Target, a MmcQ/YjbR family DNA-binding protein from Paenibacillus ginsengarvi: MNSETVGLLQPFKEVKGLAITINDVRQIALSLPKTDEVEHWDKPSFRVNGKIYAVVQKDGVSVTVKTTREEREALTTFEPEIYSVPTNFQRLHYMIVNTERIRKDDFRSVLVRAWRLVASKHIVKTYDEQRSK

Starting antibody Fv, its heavy (H:) and light (L:) chains each numbered sequentially: VH: EVQLVESGGGLVQPGRSLRLSCAASGFDISNYAFHWVRQAPGKGLEWVSGILVPIGLIDYADSVKGRFTISRDNAKNSLYLQMNSLRAEDTALYYCAKRRPRKGTSPGDNDYWGQGTLVTVSS VL: DIQMTQSPSSLSASVGDRVTITCRASQSVYNSVNWFQHKPGKAPKLLIYGAGKLQSGVPSRFSGSGSGTDFTLTISSLQPEDFATYYCQQYLSSKVTTFGQGTKLEIK

In silico complex, binder last:
Amino acid sequence: MNSETVGLLQPFKEVKGLAITINDVRQIALSLPKTDEVEHWDKPSFRVNGKIYAVVQKDGVSVTVKTTREEREALTTFEPEIYSVPTNFQRLHYMIVNTERIRKDDFRSVLVRAWRLVASKHIVKTYDEQRSK
Amino acid sequence: EVQLVESGGGLVQPGRSLRLSCAASGFDISNYAFHWVRQAPGKGLEWVSGILVPIGLIDYADSVKGRFTISRDNAKNSLYLQMNSLRAEDTALYYCAKRRPRKGTSPGDNDYWGQGTLVTVSS
Amino acid sequence: DIQMTQSPSSLSASVGDRVTITCRASQSVYNSVNWFQHKPGKAPKLLIYGAGKLQSGVPSRFSGSGSGTDFTLTISSLQPEDFATYYCQQYLSSKVTTFGQGTKLEIK
């Protein structure tokens, strides 16, 4: 068996790697404990106990997510085509994710981290215990 | 001036463990992204694991998930690869590589690779 | 995961020749492609980043082009020191990257 060619057996398989729809955002967010979808000035928002962790913007491809100063600095430095911080966010702990440029698994991770920032410690602990089993 | 030095490679039996180290000098790892990349004898480069150090974001190649763990120690300016349940196909020269940030233009932002450390998994 | 397919797997060329190596991604990686040169006993060396930007200290005979799924590395006039294996690499995300299988360039 030629190991050099094993990875080439399916070279033209169609992959939907970067297309994230608003329904994908909903599916991911609503799978997280205690998440509610609430309209925020005509935009879908996702919250825990009223605290916003994600908002789908009017263009349908930008998603504002809760973050930390450290996280957004790192992500905008290494992935500026995916993550950005508008000037009006300077004192806020949010960043914008371009869903046309991010892998779905990475976006899921971003939403989970955003949710962790607004969910109670008890909810997060319960979530982590269920996933470790 | 900027240097990455891998160590901890050696000969080991299948099913055993090894811990690789990557010592950085000339820059602070806490602000950068890194990869472990390996090259099996007669093969090409294969990505193994990556870390975005400032916030600890980590991922692994499917072939090593559940067996390998990437980590860092900012105080020692070092990265590590804990390799458990080693298999013959893990035999390779393992490189530690600093990834260039897309926004960086300073000398510390360049892509750098170590010389590699050899891991041989054989009965 | 994103697969990177290089072509050809190997080639032989003479000093002074123009050499072209191609790389195809299984899905769009925009311009997030690097090209590396790897010589036996040495660490891989970055030649081209961002699909077409020349790394500092790399001779201008090296160039890269492409976007989306199709990428090309060109050596405009092959020199004896260019004997090496060349790899493309996609780096669309900061955590995950993949390499092409490599192209071995031999000098006649």
């Amino acid at each position: 068996m030629n190991s050099e060619t094993v990875g080439l057996l399916q070279p033209f398989k169609e992959v939907k790697g970067l297309a994230i729809t608003i329904n994908d955002v909903r599916q991911i967010a609503l799978s997280l404990p205690k998440t509610d979808e609430v309209e925020h000035w005509d935009k879908p928002s996702f919250r825990v106990n009223g605290k916003i962790y994600a908002v789908v913007q009017k263009d349908g491809v930008s998603v504002t997510v809760k973050t930390t100063r450290e996280e957004r600095e790192a992500l905008t430095t290494f992935e500026p085509e995916i993550y950005s911080v508008p000037t009006n966010f300077q004192r806020l702990h949010y960043m914008i994710v371009n869903t046309e440029r991010i892998r779905k698994d990475d976006f899921r991770s971003v939403l989970v981290r955003a949710w962790r920032l607004v969910a109670s410690k008890h909810i997060v602990k319960t979530y982590d215990e269920q996933r470790s089993k | 001036e900027v240097q990455l030095v891998e160590s901890g490679g050696g000969l080991v039996q299948p099913g055993r463990s090894l811990r690789l180290s990557c010592a950085a000098s000339g820059f602070d790892i806490s602000n950068y992204a890194f990869h472990w990349v390996r090259q099996a004898p007669g093969k090409g480069l294969e990505w193994v694991s990556g870390i975005l150090v400032p916030i600890g974001l980590i991922d692994y190649a499917d072939s090593v998930k559940g067996r390998f763990t990437i980590s860092r120690d900012n105080a020692k300016n070092s990265l590590y690869l804990q390799m458990n349940s080693l298999r013959a196909e893990d035999t390779a020269l393992y490189y530690c590589a600093k990834r260039r940030p897309r926004k960086g233009t300073s000398p510390g932002d360049n892509d750098y690779w170590g010389q590699g450390t050899l891991v041989t998994v054989s009965s | 995961d994103i697969q990177m397919t290089q072509s050809p797997s190997s080639l032989s060329a003479s000093v002074g020749d123009r050499v072209t190596i191609t790389c195809r991604a299984s899905q769009s990686v925009y311009n997030s492609v690097n090209w590396f040169q790897h010589k036996p006993g040495k660490a891989p060396k970055l030649l081209i980043y961002g699909a077409g930007k020349l790394q500092s200290g790399v001779p201008s005979r090296f160039s890269g082009s492409g976007s989306g799924t199709d990428f090309t590395l060109t050596i405009s006039s092959l020199q004896p020191e260019d004997f090496a294996t060349y790899y493309c690499q996609q780096y669309l995300s900061s955590k995950v990257t993949t390499f092409g299988q490599g192209t071995k360039l031999e000098i006649k």

All structures and binding effects here are computed, and only experiments could confirm them.

## Mutant 1

What happens with L:Ser28 to Ala and L:Val33 to Leu? Both sit in CDR-L1, where the serine grazes the target's Leu18 and the valine has no steady contact.

Result: Predicted affinity rises, and this mutant becomes the running best. L:Ala28 brushes the target's Val15 and Leu18, while L:Leu33 stays off the target. Alanine may suit those nonpolar neighbours, but either mutation could be responsible.

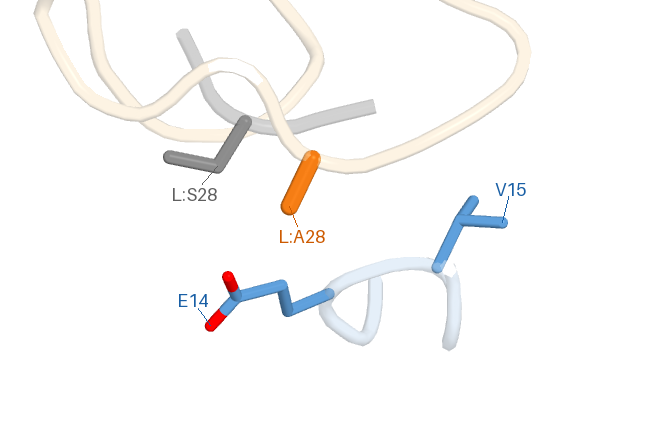
L:Ser28 to Ala near the target's Glu14 and Val15, with the old side chain gray, the new one orange and target residues blue. Here and below, any dashes link polar atoms that lie close in one sampled model; the description keeps to bonds found in a majority of the models.

## Mutant 2

What does L:Leu92 to Lys do? This CDR-L3 leucine rests against the target's Leu18 and Arg101.

Result: The mutant is less likely to bind, by the model, and is dropped. It finds no reliable pose, so there are no new contacts to explain the loss.

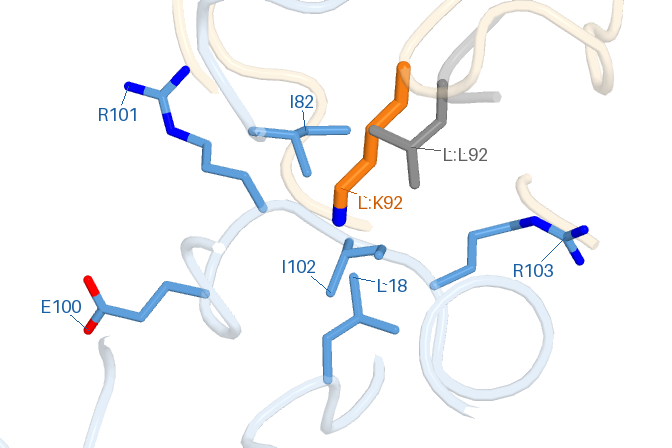
L:Leu92 to Lys, with the target's Leu18, Ile82, Arg101 and Arg103.

## Mutant 3

How do H:Arg102 to Lys and L:Tyr30 to Phe fare together? The CDR-H3 arginine lies along the target's Phe78 to Pro80 and forms salt bridges with Glu79 and Glu81. The tyrosine touches Glu100 and Arg101 and hydrogen-bonds to the Glu100 backbone.

Result: Predicted affinity rises, and both are carried forward. H:Lys102 keeps Phe78, Pro80 and the Glu81 salt bridge. L:Phe30 keeps only Arg101, which L:Leu92 no longer touches. The positive charge and aromatic ring survive, but the contacts do not explain the gain.

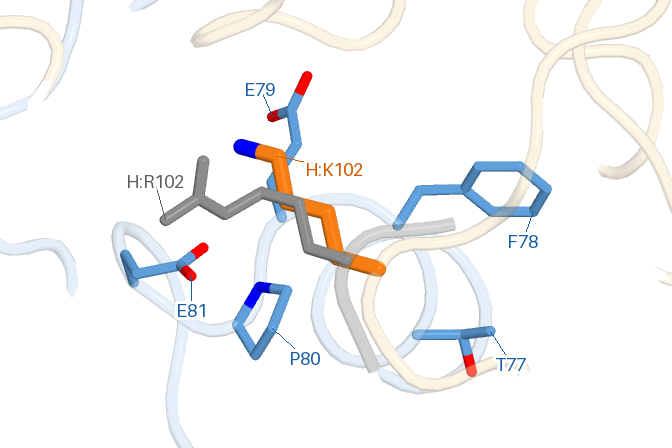
H:Arg102 to Lys beside the target's Thr77 to Glu81.

## Mutant 4

What about H:Asp59 to Tyr? This CDR-H2 aspartate just reaches the target's Arg103.

Result: Predicted affinity falls, so the aspartate stays. H:Tyr59 skims Asp106 instead, while H:Ile55 loses the target's Leu75 and L:Val96 loses Arg103. The bulky ring may displace its neighbours, and it gives up a charge complementary to Arg103.

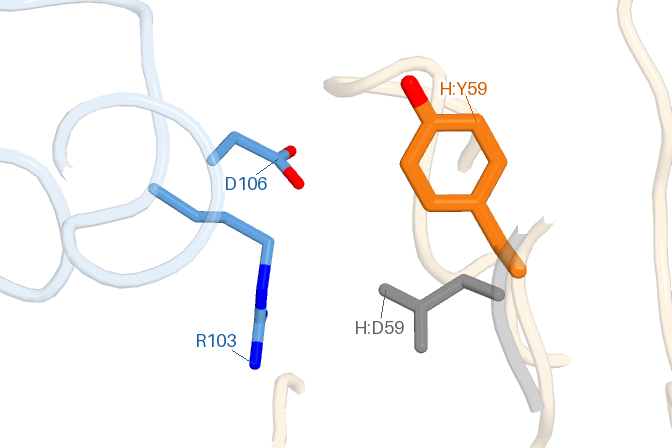
H:Asp59 to Tyr, with the target's Arg103 and Asp106.

## Mutant 5

How does the design respond to L:Phe30 to Lys? The ring lies against the target's Arg101.

Result: Predicted affinity falls sharply, and the running best stands. The model cannot place this mutant with confidence. A flat ring probably suits the arginine better than a flexible chain of like charge.

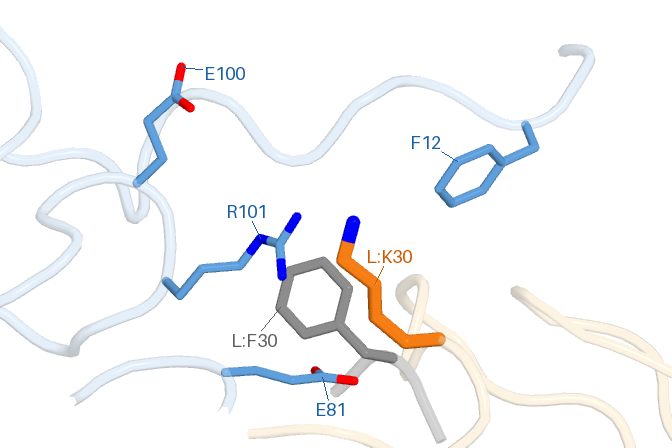
L:Phe30 to Lys, with the target's Phe12, Glu81, Glu100 and Arg101.

## Mutant 6

What follows from L:Ser94 to Ile? This CDR-L3 serine hydrogen-bonds to the target's Glu79, partly through its backbone.

Result: By the model, this mutant is more likely to bind, and it takes over as the running best. L:Ile94 gives up the hydrogen bonds but presses against Phe78 and Glu79, and H:Pro101 gains the target's Thr77. A close nonpolar fit at Phe78 seems to outweigh the lost bonds.

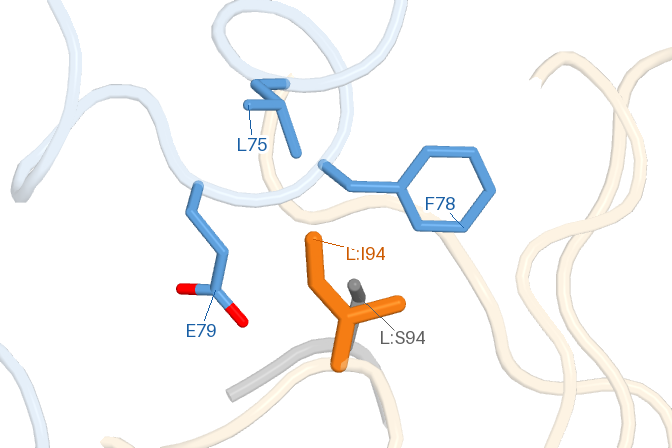
L:Ser94 to Ile, with the target's Leu75, Phe78 and Glu79.

## Mutant 7

Does H:Gly108 to Lys matter? This CDR-H3 glycine has no lasting contact with the target.

Result: Predicted affinity rises, and the lysine is kept, though it makes no steady contact either. Elsewhere, H:Asp59 is no longer close to the target's like-charged Asp106. Relief of that repulsion may help, but any effect is indirect.

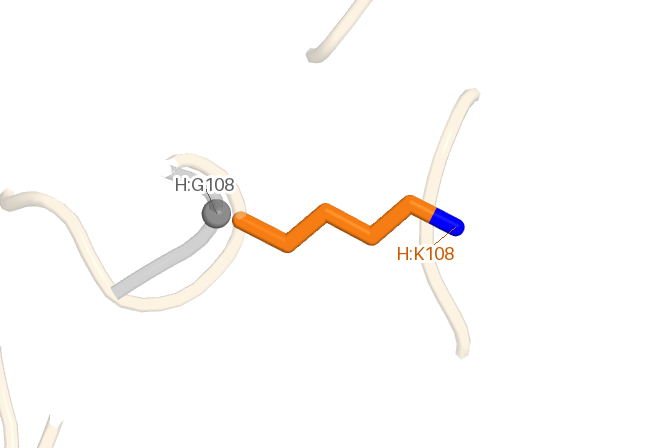
H:Gly108 to Lys, with no target residue near enough to draw.

## Mutant 8

What comes of pairing H:Leu52 to Val with L:Ser93 to Trp? The CDR-H2 leucine touches the target's Phe78, and the CDR-L3 serine hydrogen-bonds to Asp106.

Result: Predicted affinity holds about steady, and neither is kept. H:Val52 still meets Phe78, while L:Trp93 leans on Arg103 and hydrogen-bonds to the Arg101 backbone. H:Asp59 gains a salt bridge with Arg103 but nears Asp106 again, and H:Arg99 loses its bridge to Glu79. Gains and losses may cancel.

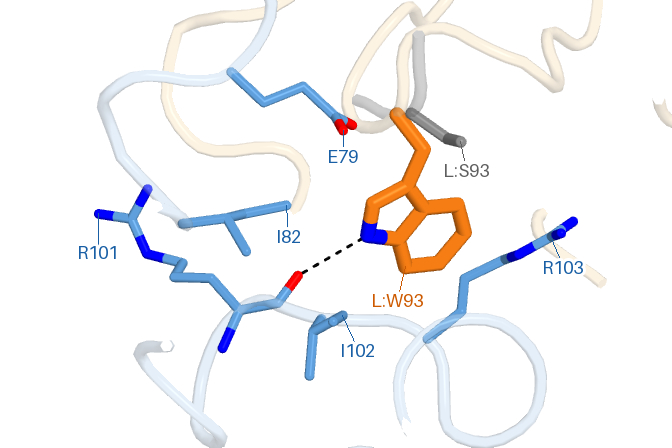
L:Ser93 to Trp, with the old binder laid onto the new pose, near the target's Glu79, Ile82 and Arg101 to Arg103.

## Mutant 9

How about L:Tyr91 to Ile with L:Ser93 to Asn? The CDR-L3 tyrosine only brushes the target's Glu79, and the serine bonds to Asp106.

Result: This pair is less likely to bind, by the model, and is set aside. L:Ile91 has no steady contact, and L:Asn93 trades Asp106 for Arg103. H:Asp59 and H:Lys102 gain salt bridges, so extra bridges do not guarantee improvement. The lost Asp106 bond may count, but neither mutation is tested alone.

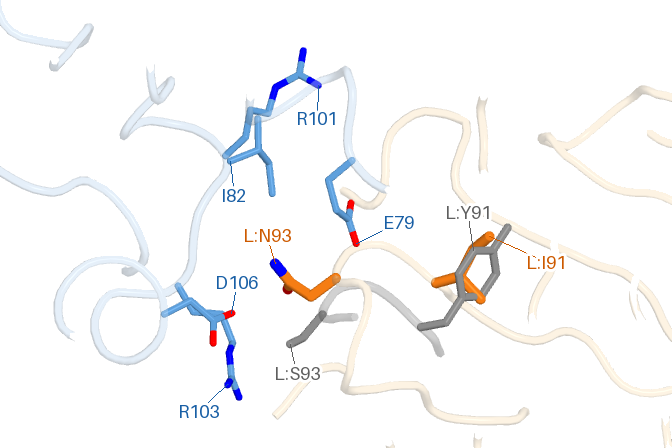
L:Tyr91 to Ile and L:Ser93 to Asn, with the target's Glu79, Arg103 and Asp106.

## Mutant 10

What is the effect of L:Val29 to Ile and L:Thr97 to Trp? Neither residue, in CDR-L1 and CDR-L3 respectively, touches the target consistently.

Result: Predicted affinity rises, and both join the running best. The new side chains also stay off the target, and L:Thr69 loses the target's Val15. Contacts do not account for the gain, though larger residues might support the loops from within.

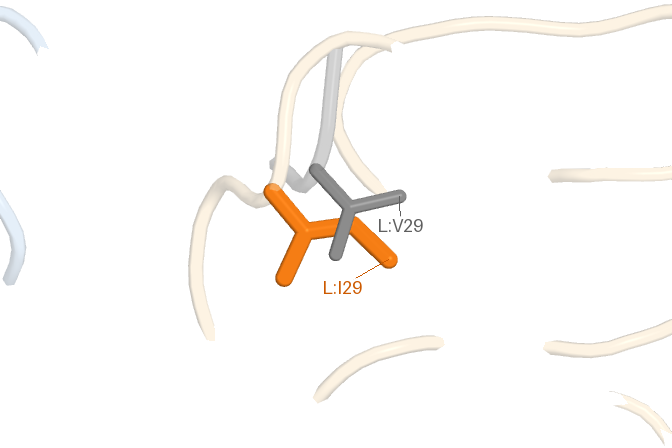
L:Val29 to Ile, with no target residue within drawing range.

## Mutant 11

What if H:Ile55 to Val accompanies L:Leu92 to Tyr? The CDR-H2 isoleucine lies on the target's helix at Glu70, Glu71 and Leu75. The leucine lightly touches Glu79, Ile82, Arg101 and Arg103.

Result: Predicted affinity falls steeply, and both are discarded. H:Val55 retains only Glu71, while L:Tyr92 meets Arg101 and hydrogen-bonds to its backbone. Reduced cover of the helix, a poorly fitting ring, or both could be the cause.

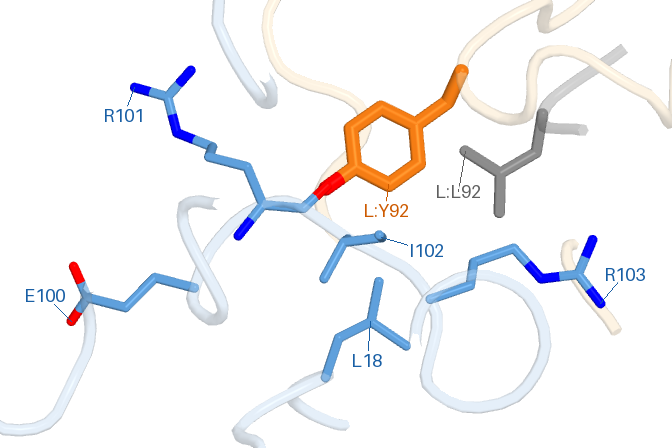
L:Leu92 to Tyr, with the target's Leu18 and Glu100 to Arg103.

## Mutant 12

Where do L:Phe30 to Ile and L:Ser93 to Ala lead? The ring now touches the target's Phe12 and Arg101, and the serine still bonds to Asp106.

Result: The model makes this mutant far less likely to bind, and the running best is unchanged. L:Ile30 keeps Arg101 but loses Phe12, L:Ala93 trades Asp106 for Arg103, and H:Lys102 loses a backbone hydrogen bond with Phe78. As in mutant 5, the missing ring is a plausible cause, although the alanine may contribute.

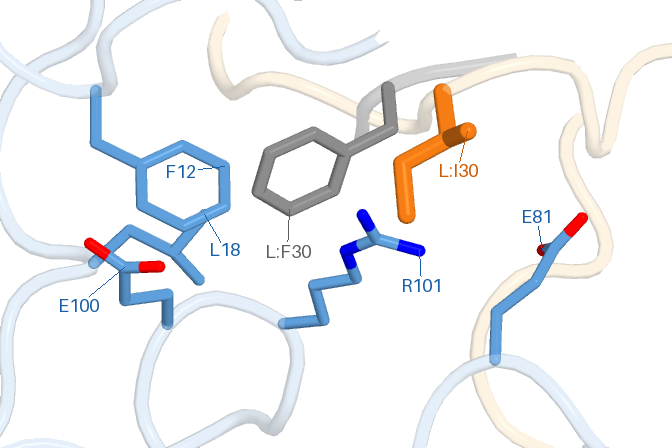
L:Phe30 to Ile, with the target's Phe12, Leu18, Glu100 and Arg101.

## Mutant 13

What does L:Lys95 to Thr change? This CDR-L3 lysine forms a salt bridge with the target's Asp106 but also sits near the like-charged Arg103.

Result: Predicted affinity rises, giving a new running best. L:Thr95 makes no steady contact, H:Leu57 loses the target's Arg113, and H:Asp59 is again near Asp106. Repulsion from Arg103 may have cost more than the salt bridge supplied.

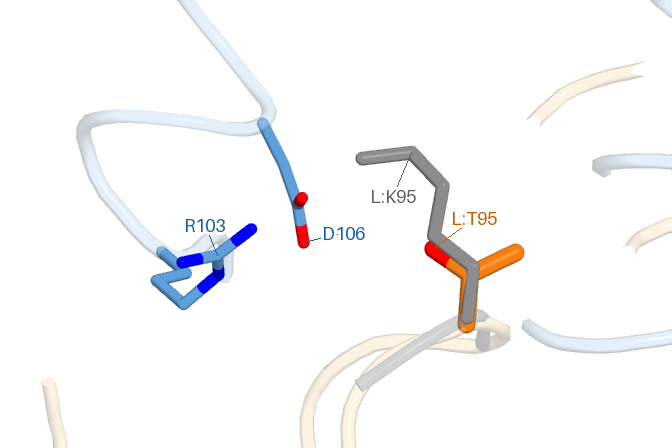
L:Lys95 to Thr, with the target's Arg103 and Asp106.

## Mutant 14

How does L:Ile94 to Leu compare? The isoleucine sits against the target's Phe78 and Glu79.

Result: Predicted affinity falls, so isoleucine remains. Leucine touches the same residues, but H:Lys102 loses a backbone hydrogen bond with Thr77. Shape evidently matters as well as nonpolar character, and branching next to the backbone may fit this spot better.

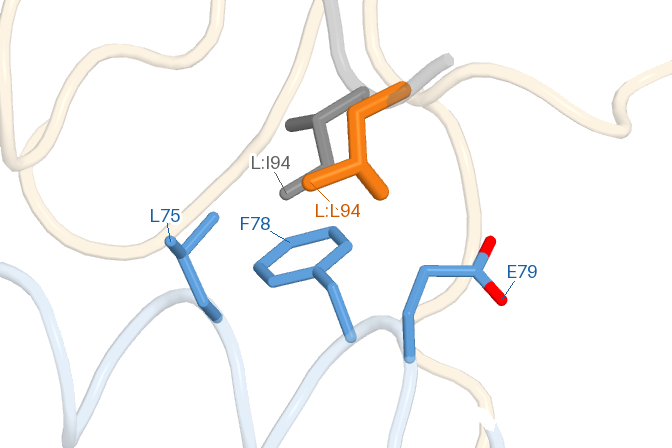
L:Ile94 to Leu, with the target's Leu75, Phe78 and Glu79.

## Mutant 15

What happens on changing L:Tyr91 to Ala? The tyrosine makes only glancing contact with the target's Glu79.

Result: Predicted affinity is essentially unchanged, and the mutation is not adopted. Alanine also grazes Glu79, though H:Arg99 loses its hydrogen bond to the Phe78 backbone. The ring appears to add little.

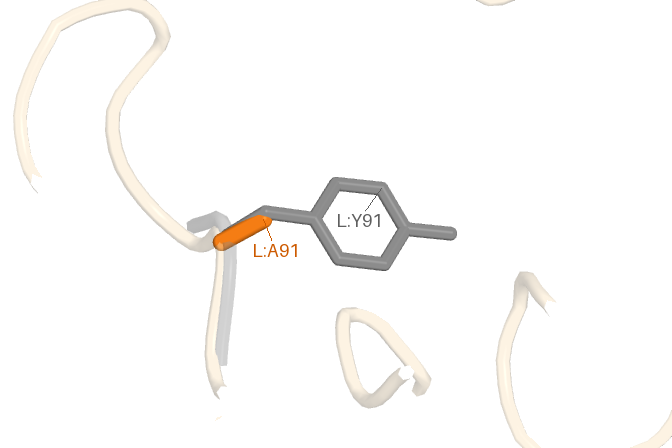
L:Tyr91 to Ala, with no target residue close enough to show.

## Mutant 16

And L:Leu92 to Arg? The leucine now rests on the target's Arg103.

Result: The mutant is about as likely to bind, by the model, and leucine is retained. L:Arg92 keeps Arg103 and hydrogen-bonds to the backbones of Arg101 and Ile102, while L:Gln27 loses the target's Leu18. These bonds may offset the cost of a charge among arginines. Positive charge alone therefore seems not to explain the lysine in mutant 2, although that had a different background.

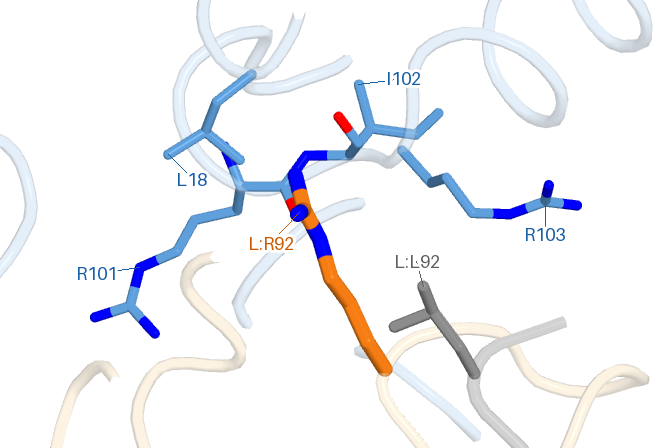
L:Leu92 to Arg, with the target's Leu18 and Arg101 to Arg103.

## The overall best

Mutant 13 is the overall best, with a confidently modelled interface and predicted affinity far above the start. It carries H:Lys102, H:Lys108, L:Ala28, L:Ile29, L:Phe30, L:Leu33, L:Ile94, L:Thr95 and L:Trp97.

Its sequence: VH: EVQLVESGGGLVQPGRSLRLSCAASGFDISNYAFHWVRQAPGKGLEWVSGILVPIGLIDYADSVKGRFTISRDNAKNSLYLQMNSLRAEDTALYYCAKRRPKKGTSPKDNDYWGQGTLVTVSS VL: DIQMTQSPSSLSASVGDRVTITCRASQAIFNSLNWFQHKPGKAPKLLIYGAGKLQSGVPSRFSGSGSGTDFTLTISSLQPEDFATYYCQQYLSITVWTFGQGTKLEIK

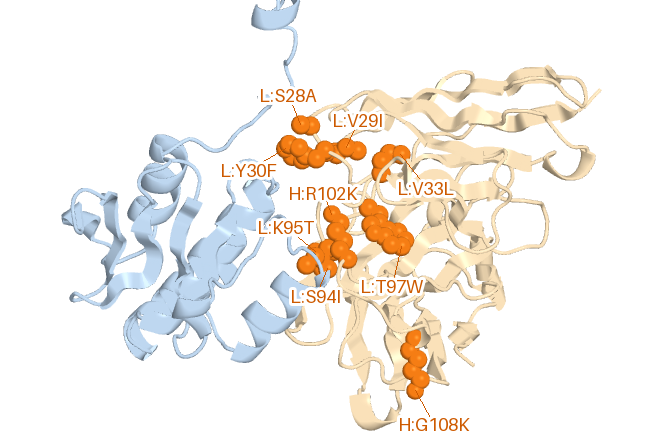
The final complex, with the target pale blue, the binder pale orange and the mutated side chains as orange spheres.

## What does this target want?

The predictions favor a nonpolar cradle for the target's Phe78, formed by H:Ala33, H:Leu52, H:Pro101 and L:Ile94, where isoleucine beats both serine and leucine. The neighbouring Glu79 pairs with positive side chains at H:Arg99 and H:Lys102, while the backbones of H:Lys102 and H:Lys103 hydrogen-bond to Thr77. H:Pro54 and H:Ile55 cover the adjoining helix.

On the light chain, they favor an aromatic L:Phe30 against the target's Arg101, and a neutral L:Thr95 rather than lysine near Arg103. L:Ser93 supplies a hydrogen bond to Asp106, and L:Leu92 is matched only by arginine among the replacements tried. Mutations away from the target, such as H:Gly108 to Lys, can also help.

The predictions argue against lysine at L:30 or L:92 and tyrosine at H:59. Isoleucine at L:30, valine at H:55 and tyrosine at L:92 are also suspect, though each is tried only in a pair.